The starting design was a helical minibinder of 77 residues, docked against the chemotaxis protein CheW from Spirochaetota. All structures and effects on binding described here were computed, not measured.

Target sequence: MEITKRKALTGARYLSFVLDQEEYCIEILKIKEIMAMAAVTPIPQTPDFLKGVLNLRGQIIPVIDLRLKFHMPELAYTDRTIIVIVELLLDGEKTLMGLVVDSIKEVVNIPEEKVTKMPYVNSKVKSEFIQGIAESGDGIKIVLDITEVLTEDEFVLLKDLHSAR

Starting binder sequence: GEEEELELKQKEVHEAFMEIQVKFILSQEEKDKKKKKEMLKDVKKEMRKLLKKARKYMPKGELEHIEETGDEYFSAQ

In silico complex, binder last:
């Protein structure tokens, strides 16, 4: 009876999503909000993967197109396109960032023993962006390291633009 | 301690809230009208249960966000 509860406490829940026909995932606890793709205000003279900013209830959130960041073919946005708002610590500061993904697949609980950190994997995404490989009942999911999506220099540039108020 | 137990409950509310949001998104993508209705019914049921727990454990600002999201979902078809 209690075994299922105990295993859920030792595992983590992941949001599974799709990029370029491959399945990726991020820990749910790192996600603050999930929303449909919305209009984004472009910022001139920024990398193409930085689509711009959006206003989320008074907060200005940079929006990153993960396909473009990972040098995947560009895809026109659809009614399935999702922005995943994540929170990360950058130099000790909590920072919000929107990640554009092709579609959402599911939420899944993955026991810790099913996650292989520092895996040997040949994927479309550079190894610096991969935290590990997660195994689930329907296949293998690539765990993204969201702390590495923006370089520190790229993030500082975004903060300087917003701090002008 | 008591503070640690509160933090655990808040994490549980957060995880459930994210799961409900995912289920809602998937329901809006569902093409089968009968299946979509069933998915939405489940989302609304889970959101009502979540709100009871959220009112007990969540800070005012986070609770307001969850309540606003619930209002949106309860109105969906």
């Amino acid at each position: 009876m209690e075994i299922t509860k105990r295993k859920a406490l030792t595992g983590a829940r992941y949001l599974s999503f799709v990029l370029d026909q491959e399945e990726y995932c991020i820990e749910i606890l790192k996600i603050k909000e999930i929303m449909a793709m919305a209009a984004v205000t472009p910022i001139p003279q920024t990398p193409d993967f930085l689509k711009g900013v959006l206003n989320l209830r008074g907060q200005i959130i940079p929006v990153i197109d993960l396909r473009l960041k990972f040098h995947m073919p560009e895809l026109a946005y659809t009614d399935r396109t999702i922005i995943v708002i994540v929170e990360l610590l950058l130099d000790g500061e909590k920072t919000l960032m929107g990640l554009v993904v092709d579609s959402i697949k599911e939420v899944v609980n993955i026991p810790e023993e099913k996650v292989t950190k520092m895996p040997y994997v040949n994927s479309k995404v550079k190894s610096e962006f991969i935290q590990g490989i997660a195994e689930s009942g329907d296949g293998i999911k690539i765990v993204l390291d969201i702390t590495e999506v923006l370089t520190e220099d790229e993030f500082v540039l975004l903060k300087d633009l917003h701090s002008a108020r | 301690g008591e503070e640690e137990e509160l933090e655990l409950k808040q994490k549980e509310v957060h995880e459930a809230f994210m799961e409900i949001q995912v289920k809602f998104i998937l329901s809006q993508e569902e093409k089968d009208k009968k299946k979509k209705k069933e998915m939405l019914k489940d989302v609304k049921k889970e959101m009502r249960k979540l709100l009871k727990k959220a009112r007990k454990y969540m800070p005012k600002g986070e609770l307001e966000h969850i309540e606003e999201t619930g209002d949106e979902y309860f109105s969906a078809q």

The binder's first helix supplied most of the interface. Its His14, Glu15 and Met18 lay against the target around Ile28, Leu29 and Ile31, and its Glu19 formed a salt bridge with target Arg13. Further along, binder Gln21 hydrogen-bonded to the backbone of target Ile34, binder Val22 and Ile25 covered largely hydrophobic strand residues, and binder Glu29 reached target Arg80. From the third helix, His65 touched target Glu33 and Arg57. This was the initial working design.

## Mutant 1

E15M replaced a glutamate resting on target Arg13, Ile28 and Leu29, while E19R replaced the salt-bridge partner of Arg13. What the pair did to predicted binding was weaken it greatly, and it was discarded. Binder Met15 kept the same neighbors, but Arg19 put a positive charge beside target Arg13, probably turning attraction into repulsion.

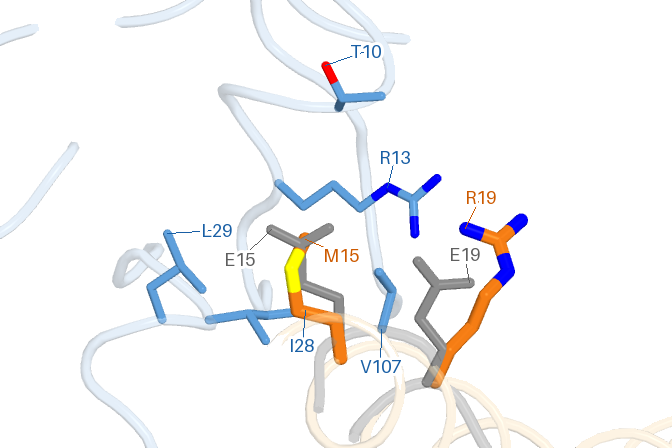
E15M and E19R near target Arg13, Ile28 and Leu29, with old side chains gray, new ones orange and target residues blue. Only one of the repeated predictions is pictured each time, with dashes for its possible hydrogen bonds; only those that persist from model to model count as bonds in the text.

## Mutant 2

M18I altered a methionine touching target Ile28, Ile31, Lys32 and Glu33, and L26F a leucine that grazed target Ile104 and Lys105. Predicted binding went up, and this became the working design. Binder Ile18 sat against target Ile28, Ile31 and Ile34, while Phe26 settled on target Ile104. Either substitution could have improved the hydrophobic fit.

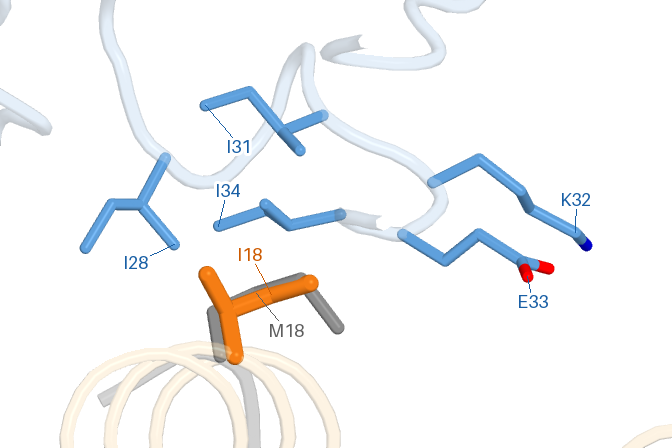
M18I among target Ile28, Ile31 and Ile34.

## Mutant 3

E46K changed a second-helix residue with no lasting target contact, and E62Y a third-helix glutamate paired with target Lys32. Against the target, the mutant was predicted to perform on par with the working design, and was not kept. Neither new residue engaged the target, suggesting that the salt bridge was dispensable.

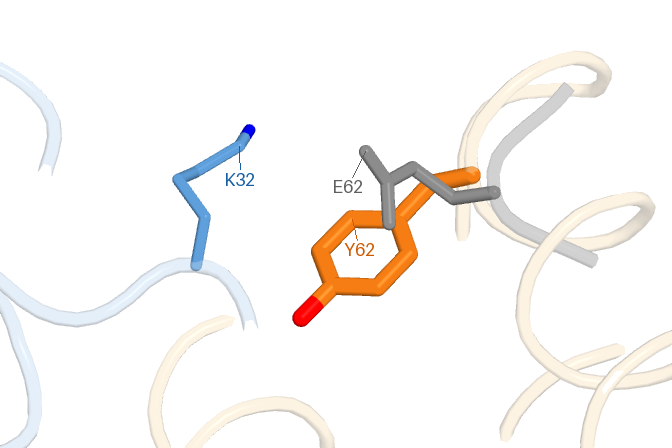
E62Y and target Lys32.

## Mutant 4

E12L, E29Q and E68S replaced glutamates that, respectively, had no regular partner, rested on target Arg80 and brushed target Arg57. The mutant was expected to bind more tightly than the working design, and took its place. Binder Gln29 hydrogen-bonded to target Arg80, whereas Leu12 and Ser68 made no consistent contact. That bond may have helped, although the substitutions were not tested separately.

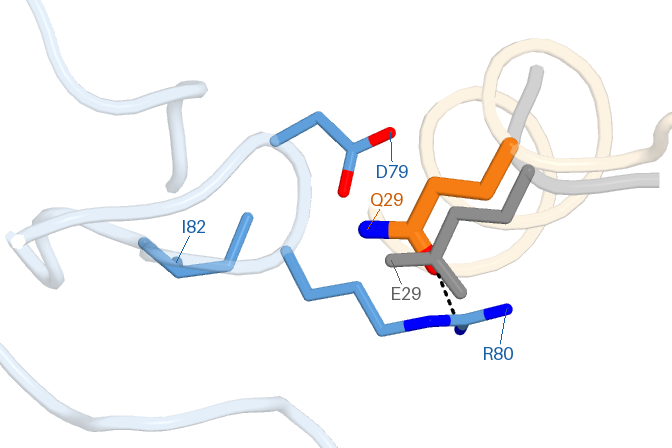
E29Q beside target Asp79, Arg80 and Ile82.

## Mutant 5

I18H changed the residue facing target Ile28, Ile31 and Ile34, and F26W the ring on target Ile104. Their effect on modelled binding was to weaken it sharply, so both were dropped. Binder Trp26 kept its partner, and His18 gained a hydrogen bond to the backbone of target Ile31. That bond probably could not repay the cost of placing a polar ring among isoleucines.

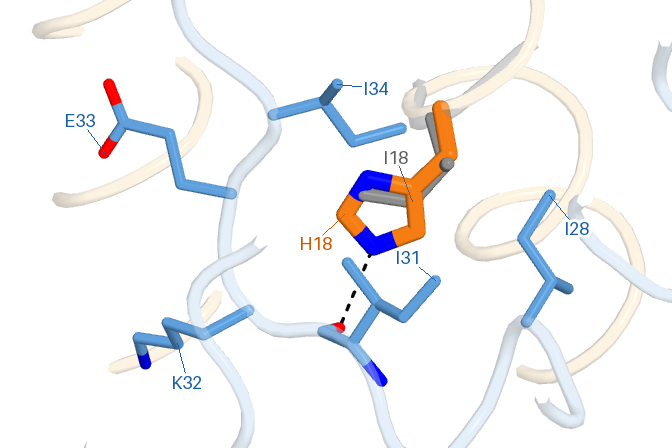
I18H among target Ile28, Ile31, Lys32 and Ile34.

## Mutant 6

E19I replaced the glutamate contacting target Arg13 and Val107, and Q29E the glutamine bonded to target Arg80. Computed binding stayed about level, and the working design stood. Binder Ile19 touched the same residues without a salt bridge, while Glu29 formed one with target Arg80. Loss and gain may have cancelled.

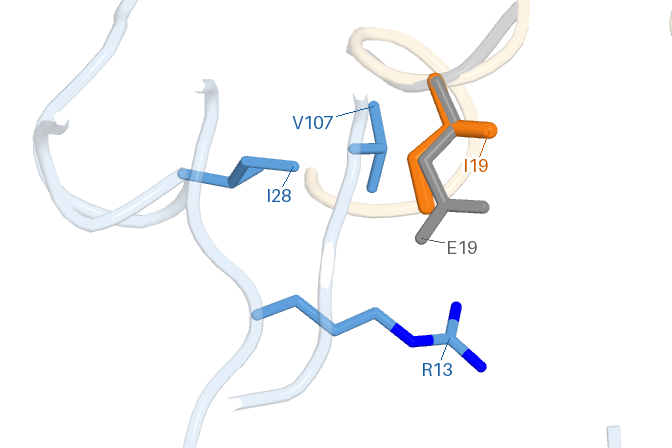
E19I beside target Arg13 and Val107.

## Mutant 7

E19D and Q29R again changed the partners of target Arg13 and Arg80. In the predictions, this mutant performed worse than the working design, and was set aside. Binder Asp19 preserved the salt bridge but no longer reached target Val107. Binder Arg29 hydrogen-bonded to the backbone of target Arg80, yet brought like charges together, a plausible source of the loss.

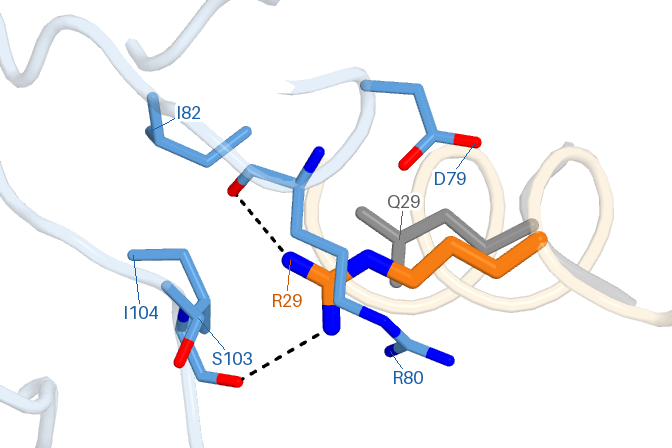
Q29R near target Asp79, Arg80 and Ile82.

## Mutant 8

E15P, E19K and Q29M replaced the glutamates flanking target Arg13 and the glutamine at target Arg80. The mutant was expected to bind far more weakly than the working design, and was rejected. Binder Met29 lay against target Arg80 and Ile82, but Lys19 made no salt bridge, and the helix lost its packing against target Leu29. Proline, which lacks a backbone amide hydrogen, may have distorted the helix, compounding the charge reversal.

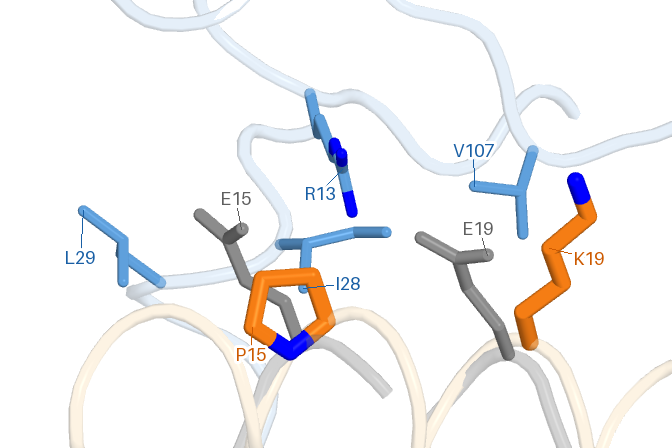
E15P and E19K near target Arg13, Ile28, Leu29 and Val107.

## Mutant 9

F17D and T69I altered residues in the first and third helices, neither in regular contact with the target. What they did to predicted binding was strengthen it, and both entered the working design. Binder Asp17 remained unengaged, but Ile69 met target Glu33. Nearby, binder His65 traded hydrogen bonds with target Glu33 and Arg57 for one to the backbone of Lys32, and binder Ser68 reached target Arg57. The third helix may have become better seated.

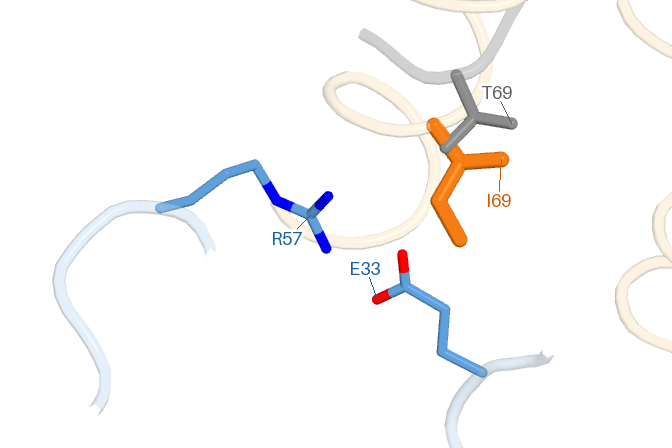
T69I with target Glu33 and Arg57.

## Mutant 10

E19D shortened the side chain at target Arg13 and Val107, while F26W enlarged the ring on target Ile104. Modelled binding essentially stayed put, and neither was adopted. Binder Asp19 held the salt bridge, and Trp26 moved onto target Glu106. This tolerance suggested that I18H and Q29R had driven the losses in mutants 5 and 7, though the background had since changed.

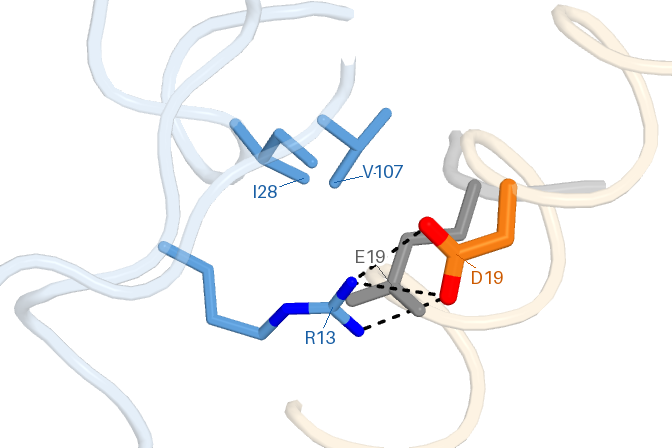
E19D near target Arg13 and Val107.

## Mutant 11

K9D changed an unengaged lysine, E15K a glutamate now salt-bridged to target Arg6, and I18V the isoleucine on target Ile28 and Ile31. The mutant's computed performance roughly matched that of the working design, which was retained. Binder Val18 kept the hydrophobic contacts. Binder Lys15 approached the like charge of target Arg13 but hydrogen-bonded to the backbone of target Leu9. Binder Asp9 took over the bridge to target Arg6, perhaps compensating.

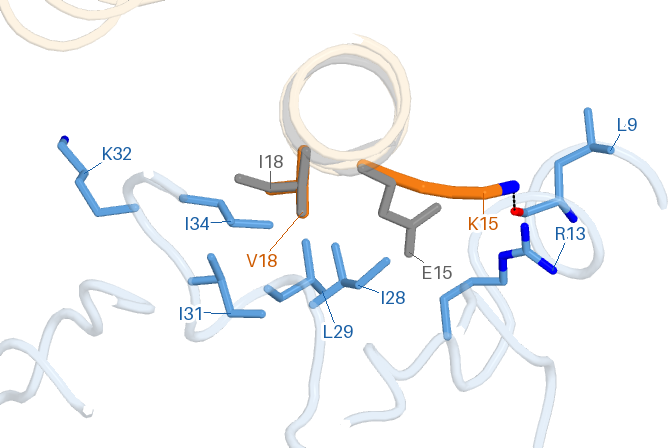
E15K and I18V with target Leu9, Arg13, Ile28 and Ile31.

## Mutant 12

I18M replaced the isoleucine on target Ile28 and Ile31, and I69K the one on target Glu33. The mutant was expected to bind more weakly than the working design, and was not carried forward. Binder Met18 added contact with target Ile34, but Lys69 only skimmed target Lys32 and Glu33, and binder His65 lost its bond to the target backbone. The lysine formed no salt bridge and may have loosened the third helix's hold.

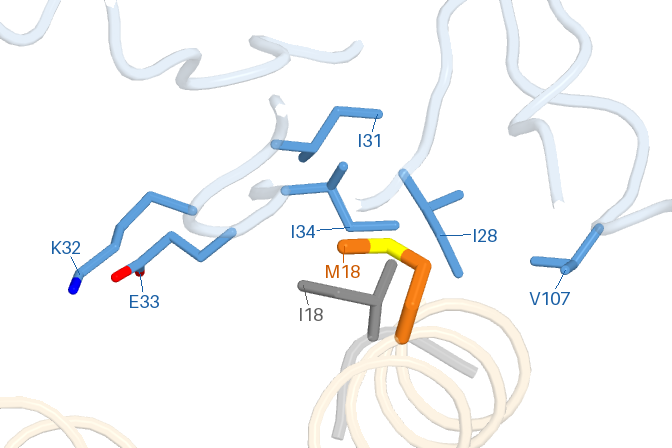
I18M among target Ile28, Ile31 and Ile34.

## Mutant 13

I18D changed the contact with target Ile28 and Ile31, and Q29W the hydrogen-bonding partner of target Arg80. Together they weakened predicted binding severely, and were discarded. The binder shifted on the target, with Trp29 spreading over target Arg80, Ile82 and Ile104 and bonding to the backbone of Asp79. Binder Asp18 still faced the isoleucines, where stripping water from a carboxylate was probably costly.

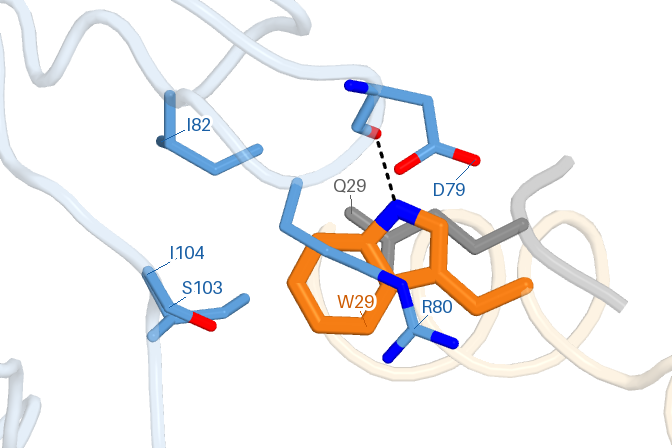
Q29W with target Asp79, Arg80, Ile82 and Ile104.

## Mutant 14

H14L replaced a histidine that touched target Leu29 and bonded to the backbone of Ile31, while E15D shortened the partner of target Arg6. Computed binding held roughly steady, leaving the working design in place. Binder Leu14 scarcely reached target Leu29, and Asp15 switched its salt bridge to target Arg13, possibly offsetting the lost hydrogen bond.

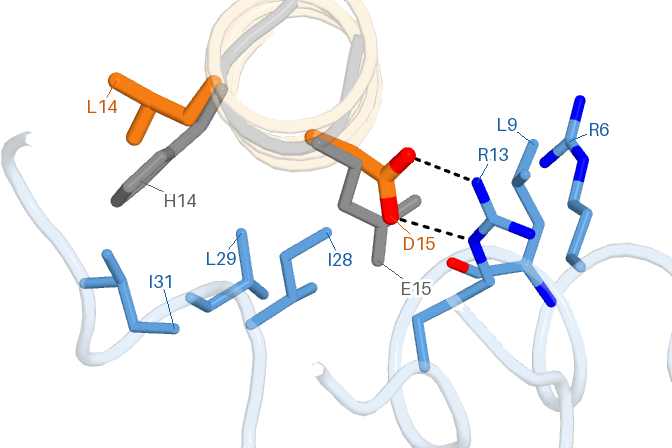
E15D and H14L near target Arg6, Arg13, Leu29 and Ile31.

## Mutant 15

H14F and Q21H changed the residues bonded to the target backbone at Ile31 and Ile34, and I69R the isoleucine on target Glu33. The mutant was predicted to perform far worse than the working design, and was dropped. Binder His21 kept its backbone bond, but Phe14 could not, and His65 also lost its own. Binder Arg69 hardly met the target. Losses on both helices probably added up.

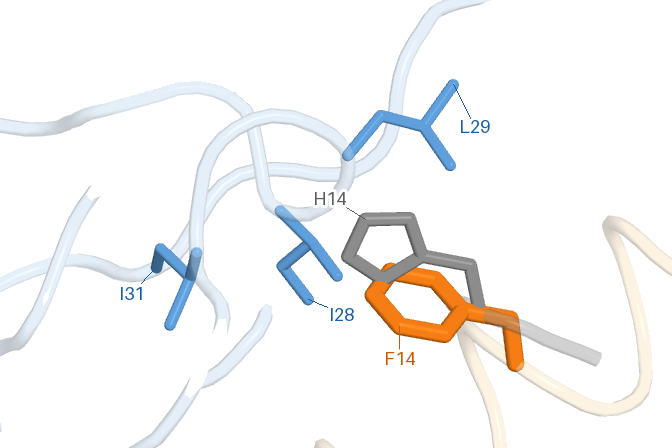
H14F beside target Ile28, Leu29 and Ile31.

## Mutant 16

K9S replaced a lysine without a regular partner, and H65Y the histidine lying on target Lys32 and Glu33. The mutant was expected to bind about as tightly as the working design, which stayed unchanged. Binder Ser9 just brushed target Ile3. Binder Tyr65 preserved the packing and hydrogen-bonded to target Glu33 instead of the Lys32 backbone, apparently an even exchange.

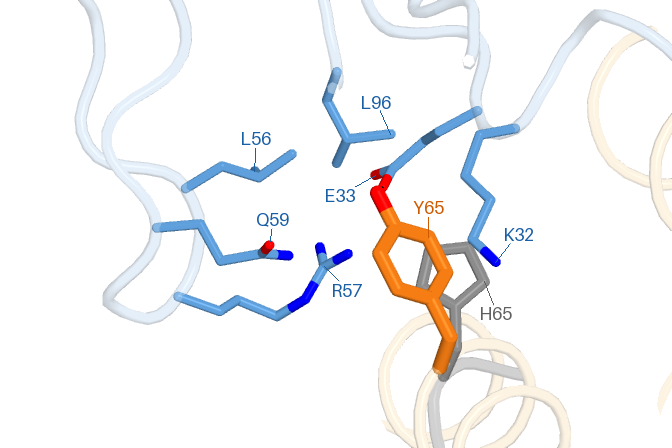
H65Y with target Lys32, Glu33 and Arg57.

## Mutant 17

L8P replaced a leucine against target Lys7, and I25F an isoleucine against target Met35 and Ile82. What they did to modelled binding was weaken it, and neither was kept. Binder Pro8 lost contact, while Phe25 touched target Ala36 and Ile82. Either helix disruption by proline or a poorer fit of the bulky ring could have been responsible.

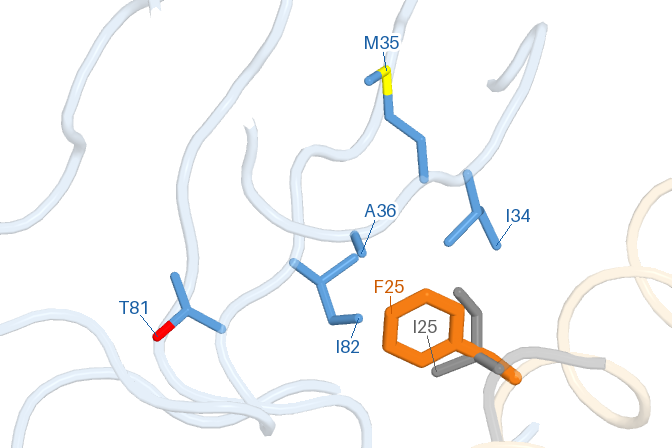
I25F near target Met35, Ala36 and Ile82.

## The resulting design

The best design was mutant 9, which had accumulated E12L, F17D, M18I, L26F, E29Q, E68S and T69I. It was predicted to bind far better than the starting design, with a confidently modelled interface.

Final binder sequence: GEEEELELKQKLVHEADIEIQVKFIFSQQEKDKKKKKEMLKDVKKEMRKLLKKARKYMPKGELEHIESIGDEYFSAQ

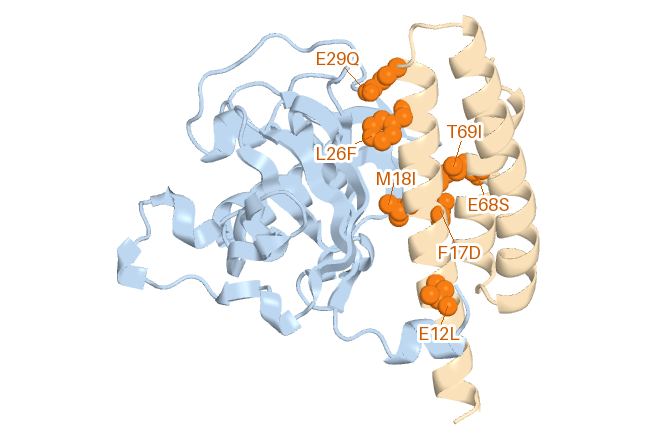
The final complex, with the target pale blue, the binder pale orange and side chains that differ from the start as orange spheres.

The predictions favored a first helix with a hydrophobic face: isoleucine or valine at binder position 18 against target Ile28 and Ile31, Val22 against target Val107, Ile25 against target Met35 and Ile82, and an aromatic ring at 26 near target Ile104. Around this face they favored acidic partners for target Arg6 and Arg13, supplied by binder Glu15 and Glu19, and glutamine at 29 for target Arg80. Binder His14, Gln21 and His65 bonded to the target backbone, although positions 14 and 65 tolerated some change. On the third helix, the preferred designs carried isoleucine at 69 against target Glu33.

Because substitutions came in groups, the features to avoid were inferred from patterns. Weaker predicted binding accompanied polar or charged residues at binder position 18, positive charge at 19, 29 or 69, and proline within the first helix.